# A helical minibinder against a PTS EIIA domain

The starting design is a 94-residue helical minibinder that lays its fifth helix across a PTS EIIA type-2 domain-containing protein from Lactobacillales, with helices 3 and 4 alongside. All structures and binding effects here are computed, not measured.

Target sequence: MENLFVYTNVAANTREAVFAFLSAKIVEVGKATNEQAVKIGLKQREAEGTTGMMDGFAIPHAKSESIEEPTIIILKLTNAVAWDSLDGQPIKYVIALFIPAAEAGTSHLALLSQMARMLMDEGFKQAFITASTQEEIVGLIDFKLEGMLKK

Starting binder: SEEEKKFAKEFAKELLEKIKKGVSKEEIKKFLKEKMQKNPEKFYYLISEVLGEEMLIFFKEENGKKKLDDEEFDKYVPQFLIVFKDAALEILKQ

Backbone model:
């Protein structure tokens, strides 16, 4: 999938460092044009309430004019990071969603719902935790999510 | 419809006001549950239009009518609190 990128062994040790890593990477892979604008979008959403979910997973997300097409960046962190998550656990697994500002509205809500639904599945979470390659992680992602990104 | 839009906006305002006041997660879950129990058909429609099919797990059908599935709601709603907040924000912006 051309809009899904996976990085393992990421050494970011704070939520701010994770946002910096994500913002640099989405520009590096050619899916956004302004690193600072993307980082501002991530911070703005997080200021409205935590994106840290349960069991070490977070779903940070941003809308920005700088984002050219819907993109998912997945990180597996070397060390767990404080994130004010809903269950109080630090975050080791980041599933980040990036949405062009023109495509904002209800389309990103459906994708967020699908992500939350997948994270209810213990088998999925266990397979995700043990996966080590982009191909393995892409194989775990629901095709519905992939279809939503192309629209 | 205008009635459905008014319902959605009223729900969004109430949810965001509770969040701004800093009420507990348990109070937010209770608010959501009571709202969905009282208006199951309207929430079924709102959720399908705004959040998609994956969120319809909170509902079951009894005698052709939508009803909140209390067990599924209690079990899974904590994982969707982020999504409900985002939905409320989007409803008021549109």
């Amino acid at each position: 999938m051309e809009n899904l990128f996976v990085y393992t062994n990421v050494a970011a040790n704070t939520r701010e460092a994770v946002f910096a890593f994500l913002s640099a990477k989405i520009v590096e892979v050619g899916k956004a044009t302004n690193e600072q604008a993307v980082k501002i979008g991530l911070k703005q959403r997080e200021a409205e309430g935590t994106t840290g979910m349960m069991d070490g997973f977070a779903i940070p997300h941003a809308k920005s004019e700088s984002i050219e097409e819907p993109t998912i960046i997945i990180l597996k962190l070397t060390n767990a990071v404080a994130w004010d998550s809903l269950d109080g656990q630090p975050i080791k697994y980041v599933i980040a969603l990036f949405i062009p500002a023109a495509e904002a509205g209800t389309s990103h809500l459906a994708l967020l719902s699908q992500m939350a639904r997948m994270l209810m599945d213990e088998g999925f979470k266990q397979a995700f935790i043990t996966a080590s390659t982009q191909e393995e992680i892409v194989g775990l992602i629901d095709f519905k999510l992939e279809g939503m990104l192309k629209k | 419809s205008e009635e459905e839009k008014k319902f959605a906006k009223e729900f969004a305002k109430e949810l965001l006001e509770k969040i701004k006041k800093g009420v507990s997660k348990e109070e937010i879950k209770k608010f959501l549950k009571e709202k969905m129990q009282k208006n199951p058909e309207k929430f079924y429609y709102l959720i399908s239009e705004v959040l998609g099919e994956e969120m319809l797990i909170f509902f079951k059908e009894e005698n052709g009518k939508k009803k909140l599935d209390d067990e599924e709601f209690d079990k899974y709603v904590p994982q969707f609190l982020i999504v409900f907040k985002d939905a409320a924000l989007e409803i008021l912006k549109q």

On binder helix 5, Phe80 rests against the target helix that carries Ser113, Arg117 and Met120. Binder Ile82 sits among the target's loops, and binder Asp86 pairs with target Arg45 and His61. From helix 4, binder Glu54 reaches across to target Arg117.

## Along the target's Arg117 helix

Step 1 changes binder Phe80, which lies against target Ser113, Ala116, Arg117 and Met120, to Ile. If this mutation is applied, binding is predicted to stay about flat, so the starting design remains the running best. Ile80 finds no lasting contact, while binder Met55, Pro78 and Gln79 pick up new ones, which may make up for the missing ring.

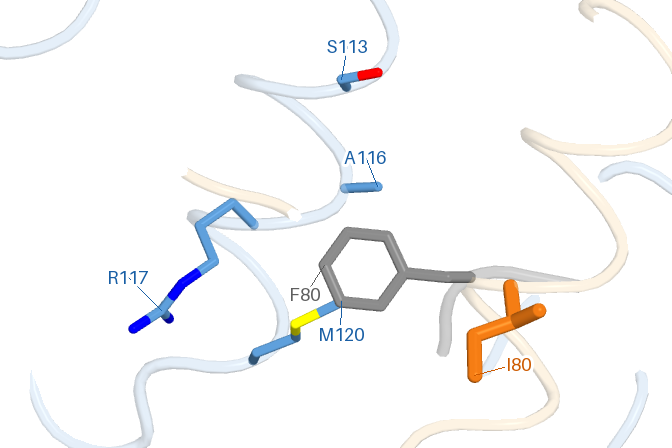
Binder Phe80 (gray) to Ile (orange), with target Ser113, Ala116, Arg117 and Met120 in blue. The close-ups each come from a single predicted structure, whose polar contacts are dashed; the text goes by what most predictions agree on, which may be fewer bonds.

Step 2 takes binder Glu54 to Ala. The glutamate touches target Gln114 and forms a salt bridge with Arg117. The predicted effect on binding is strongly detrimental, and the mutation is dropped. The variant has no reliable placement on the target, suggesting that this version of the interface depends on the glutamate.

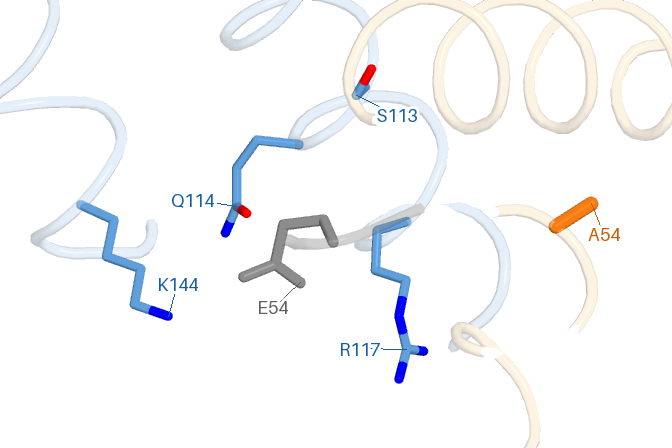
Binder Glu54 to Ala, overlaid on the earlier pose, with target Ser113, Gln114, Arg117 and Lys144.

Step 3 returns to binder Phe80, on its patch between target Ser113 and Met120. What is modeled is Phe80 to Lys, and it appears to impair binding severely, so Phe stays. No convincing complex emerges. Since Ile is tolerated, the likely trouble is a positive charge on a largely nonpolar patch beside target Arg117.

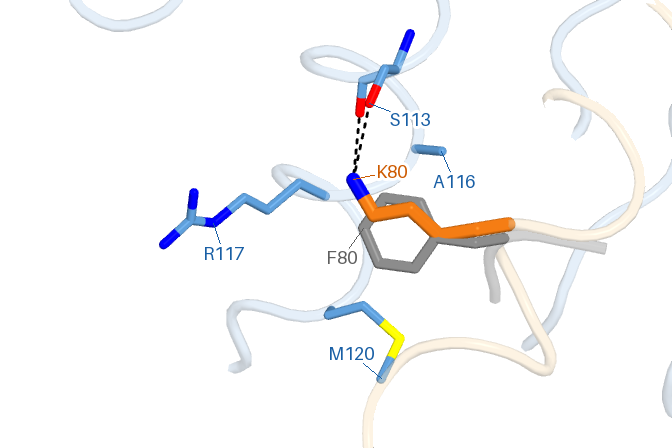
Binder Phe80 to Lys, with target Ser113, Ala116, Arg117 and Met120.

## Between the target helix and its neighboring loops

Step 4 changes binder Gln79, which touches only target Met120, to Tyr. After this mutation, the binder is predicted to bind tighter, and it becomes the running best. Tyr79 lies against target Met53, Met54, Leu119 and Met120 and hydrogen bonds to Lys125. Flexible methionines fit well around aromatic rings, so the gain probably comes from covering this patch while offering a hydroxyl at its edge.

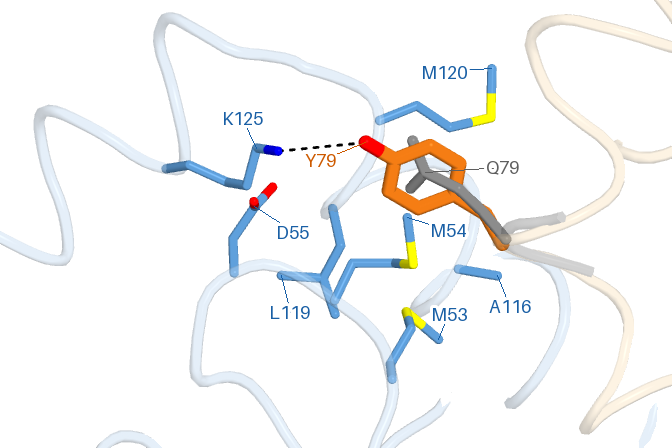
Binder Gln79 to Tyr, with target Met53, Met54, Leu119, Met120 and Lys125.

Step 5 repeats binder Glu54 to Ala, now with Tyr79 present. Here the glutamate touches target Ser113 and Gln114 and still pairs with Arg117. Once the mutation is made, the binder is expected to grip far more loosely than the running best, and Glu54 stays. Again the placement is uncertain, so Tyr79 apparently cannot cover the loss.

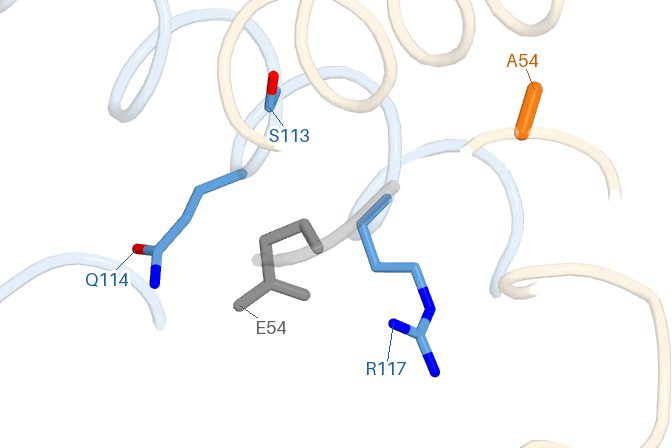
Binder Glu54 to Ala, overlaid on the earlier pose, with target Ser113, Gln114 and Arg117.

Step 6 combines binder Glu54 to Asp, Val83 to Tyr and Asp86 to Tyr. Glu54 pairs with target Arg117, and Val83 touches target Leu112. Asp86 forms a salt bridge with target Arg45 and hydrogen bonds to His61 and His108. If all three are applied, predicted binding falls sharply, and none is kept. There is no dependable pose to inspect. Two bulky rings may crowd the interface and break the polar network, but the shortened acid could also contribute.

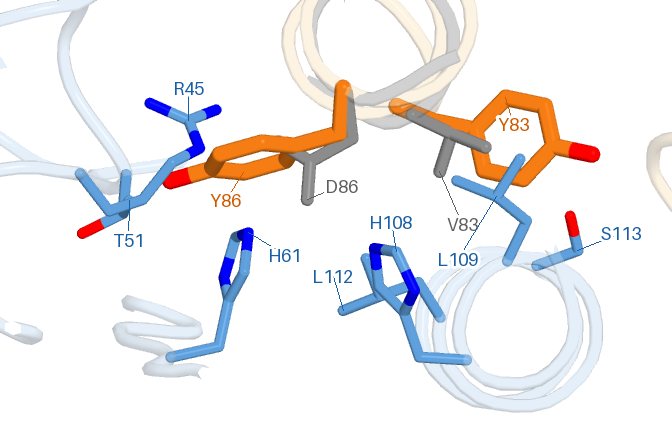
Binder Asp86 to Tyr and Val83 to Tyr, overlaid on the earlier pose, with target Arg45, His61, His108 and Leu112.

Step 7 makes binder Glu49 to Asn, Glu54 to Ala and Ile82 to Gln. Glu49 only grazes target Thr106, Glu54 holds its bridge to target Arg117, and Ile82 nestles among target Thr51, Met53, Ile59 and Leu86. The computed effect is strongly detrimental, and the set is discarded. The binder finds no clear seat. A polar amide probably suits Ile82's pocket poorly, though Ala54 alone is enough for such a loss in this background.

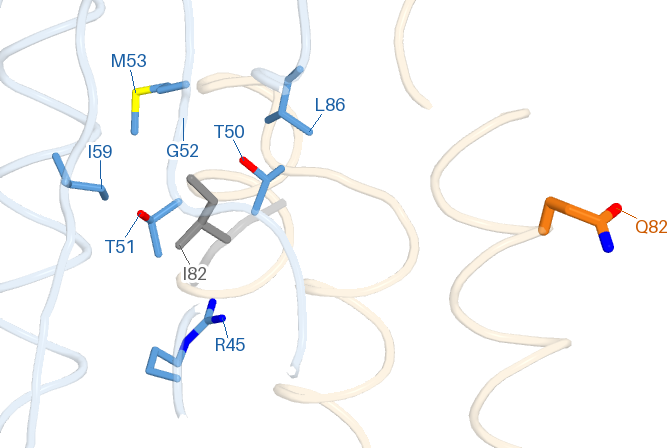
Binder Ile82 to Gln, overlaid on the earlier pose, with target Thr51, Met53, Ile59 and Leu86.

Step 8 alters only the occupant of that pocket. What is modeled is binder Ile82 to Gly, and it appears to impair binding greatly, so Ile stays. Gly82 makes no persistent contact, and binder Lys25 and Glu54 lose some of theirs. Glycine likely leaves the pocket empty, and it may also loosen the helix.

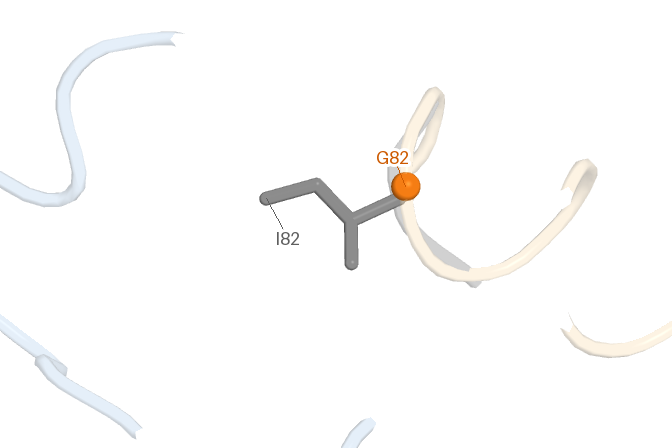
Binder Ile82 to Gly, with the old binder laid onto the new pose and no target residue close enough to draw.

## Binder helices 3 and 4 and the interface rim

Step 9 changes binder Ile57, which touches target Met120, to Phe. After this mutation, the modeled binder likely binds tighter, and it becomes the running best. Phe57 keeps target Met120 and adds Arg117, although binder Phe80 slips away from target Ser113. The broad ring plausibly gives the arginine a better surface to lie against.

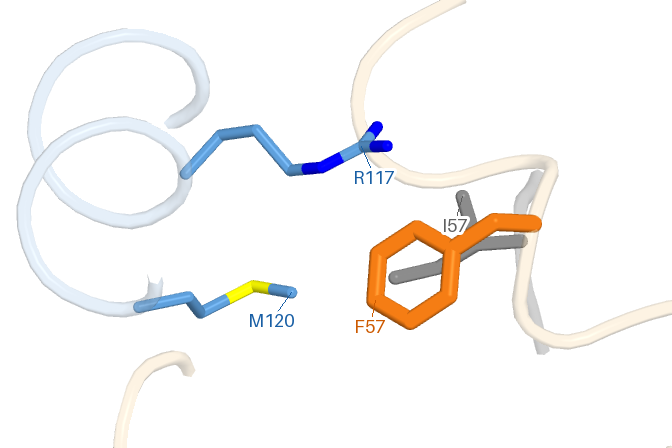
Binder Ile57 to Phe, with target Arg117 and Met120.

Step 10 takes binder Val50, which just brushes target Thr106, Leu109 and Ala110, to Asn. Once this is made, the binder is expected to grip about as tightly as the running best, and Val is retained. Asn50 likewise only skims target Thr106 and Leu109, so the position seems too peripheral here to matter much.

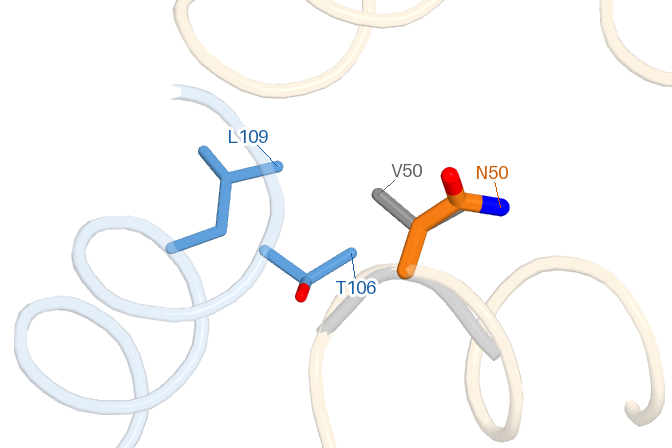
Binder Val50 to Asn, with target Thr106 and Leu109.

Step 11 combines binder Leu51 to Gly, Glu54 to Ala and Lys85 to Leu. Leu51 rests on target Leu109, with a backbone hydrogen bond to Ser113. Glu54 pairs with target Arg117, while Lys85 hydrogen bonds to the backbone of target Glu48 and sits near the like charge of Arg45. If these are applied, predicted binding goes up, and all three enter the running best.

Leu85 lies against target Arg45, Glu48 and Gly49. Ala54 loses the salt bridge but keeps target Ser113, Gln114 and a backbone hydrogen bond to Arg117. Gly51 makes little contact, while binder Val50 settles onto target Leu109 and binder Phe80 regains target Ser113. Relief of charge repulsion, a closer fit of the smaller residues, or Phe57's hold on target Arg117 could explain why Ala54 is now tolerated. No variant separates these possibilities.

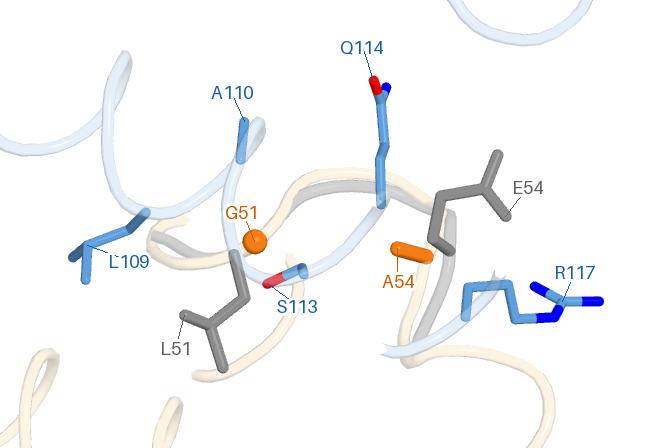
Binder Glu54 to Ala and Leu51 to Gly, with target Leu109, Ala110, Ser113, Gln114 and Arg117.

## Around target Leu86, Met53 and Met54

Step 12 makes binder Lys25 to Ala, Met55 to Leu and Leu81 to Ile. Lys25 and Leu81 both touch target Leu86, the lysine also hydrogen bonding to its backbone, and Met55 grazes target Ser113. The predicted effect is detrimental, and the set is dropped. The hydrogen bond disappears, and binder Ile82 trades target Ile59 and Leu86 for His61 and Leu112. Either change may be costly, but no single mutation can be blamed.

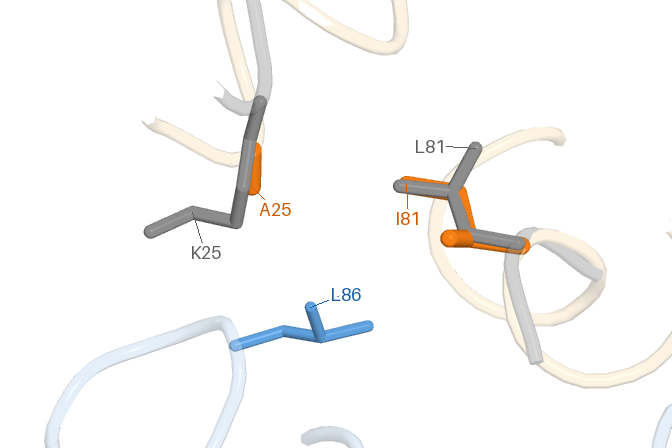
Binder Lys25 to Ala and Leu81 to Ile, with target Leu86.

Step 13 concerns binder Pro78, which rests against target Met54. What is modeled is Pro78 to Lys, and it appears to impair binding severely, so Pro stays. Lys78 still touches that methionine, while binder Val83 and Glu90 lose target Ser113 and Leu109, respectively. These small changes do not explain so large a drop; perhaps proline helps position helix 5.

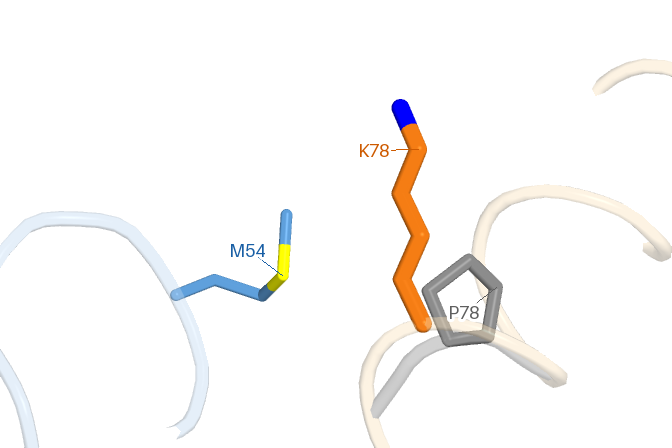
Binder Pro78 to Lys, with target Met54.

Step 14 combines binder Val50 to Ser, Met55 to Gln and Ile82 to Leu. Val50 now touches target Leu109, Met55 brushes target Ser113, and Ile82 fills its loop pocket. After these mutations, the binder is predicted to bind more loosely, and none is carried forward. Gln55 gains a hydrogen bond to target Ser113, but Ser50 makes only glancing contact and Leu82 keeps only target Met53. The pocket may prefer isoleucine's branching, though that mutation is not isolated.

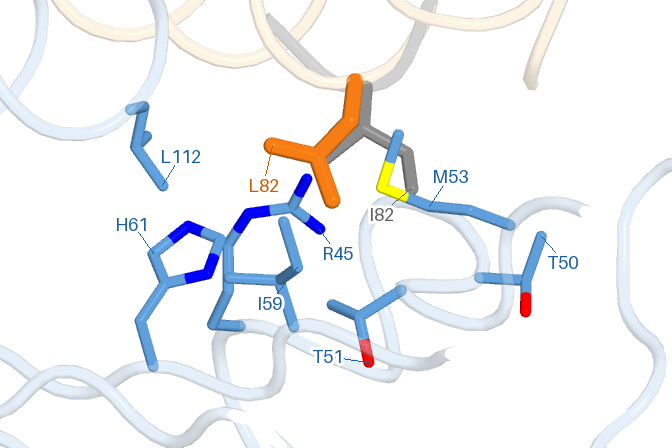
Binder Ile82 to Leu, with target Thr51, Met53, Ile59 and His61.

Step 15 makes binder Leu16 to Ile, Tyr79 to Gln and Ile82 to Met. Leu16 has no regular target contact, and Ile82 sits in its pocket. Tyr79 covers the methionine patch and hydrogen bonds to target Asp55 and Lys125. Once these are made, the binder is expected to grip far more loosely than the running best, which stands. No trustworthy pose results. Giving up the tyrosine while reshaping the pocket residue probably weakens two neighboring anchors, and an effect of Ile16 on the fold cannot be excluded.

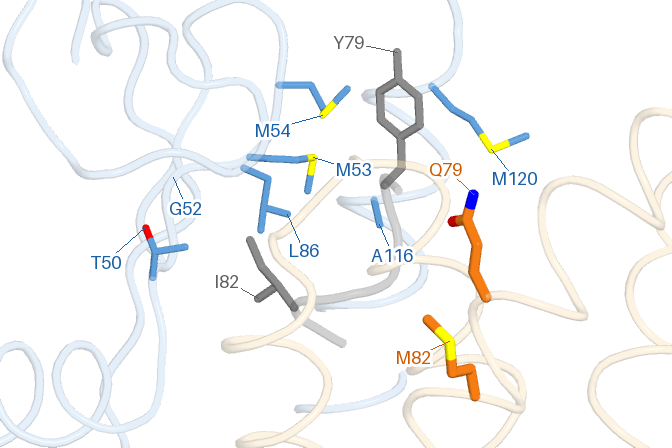
Binder Ile82 to Met and Tyr79 to Gln, overlaid on the earlier pose, with target Met53, Met54, Leu86 and Met120.

## The whole interface

The overall best is the design from step 11, carrying Leu51 to Gly, Glu54 to Ala, Ile57 to Phe, Gln79 to Tyr and Lys85 to Leu. It is predicted to bind far better than the start, and its interface is modeled with confidence.

Final binder: SEEEKKFAKEFAKELLEKIKKGVSKEEIKKFLKEKMQKNPEKFYYLISEVGGEAMLFFFKEENGKKKLDDEEFDKYVPYFLIVFLDAALEILKQ

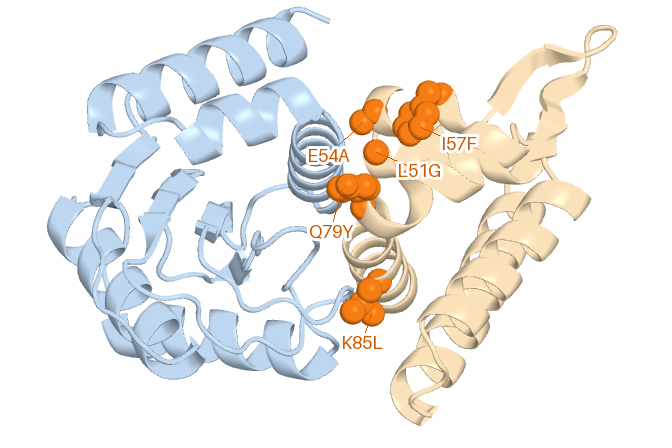
The final complex, with the target pale blue, the binder pale orange and side chains that differ from the start as orange spheres.

The predictions favor aromatic rings around target Met120: Tyr at binder position 79, spanning the methionines with its hydroxyl hydrogen bonded, and Phe at 57, against target Arg117. Binder position 80 accepts Phe or Ile. They also favor keeping binder Ile82 in the loop pocket and Pro78 beside target Met54. With less direct support, they favor binder Asp86 against target Arg45 and the histidines, binder Lys25 at the backbone of target Leu86, and binder Leu85 together with Gly51 and Ala54.

The changes to avoid, on these predictions, are Lys at binder position 78 or 80, Gly and probably other replacements at 82, and possibly bulky rings at 83 and 86. Removing binder Glu54 calls for care, since its loss is tolerated here only with Phe57, Gly51 and Leu85 present.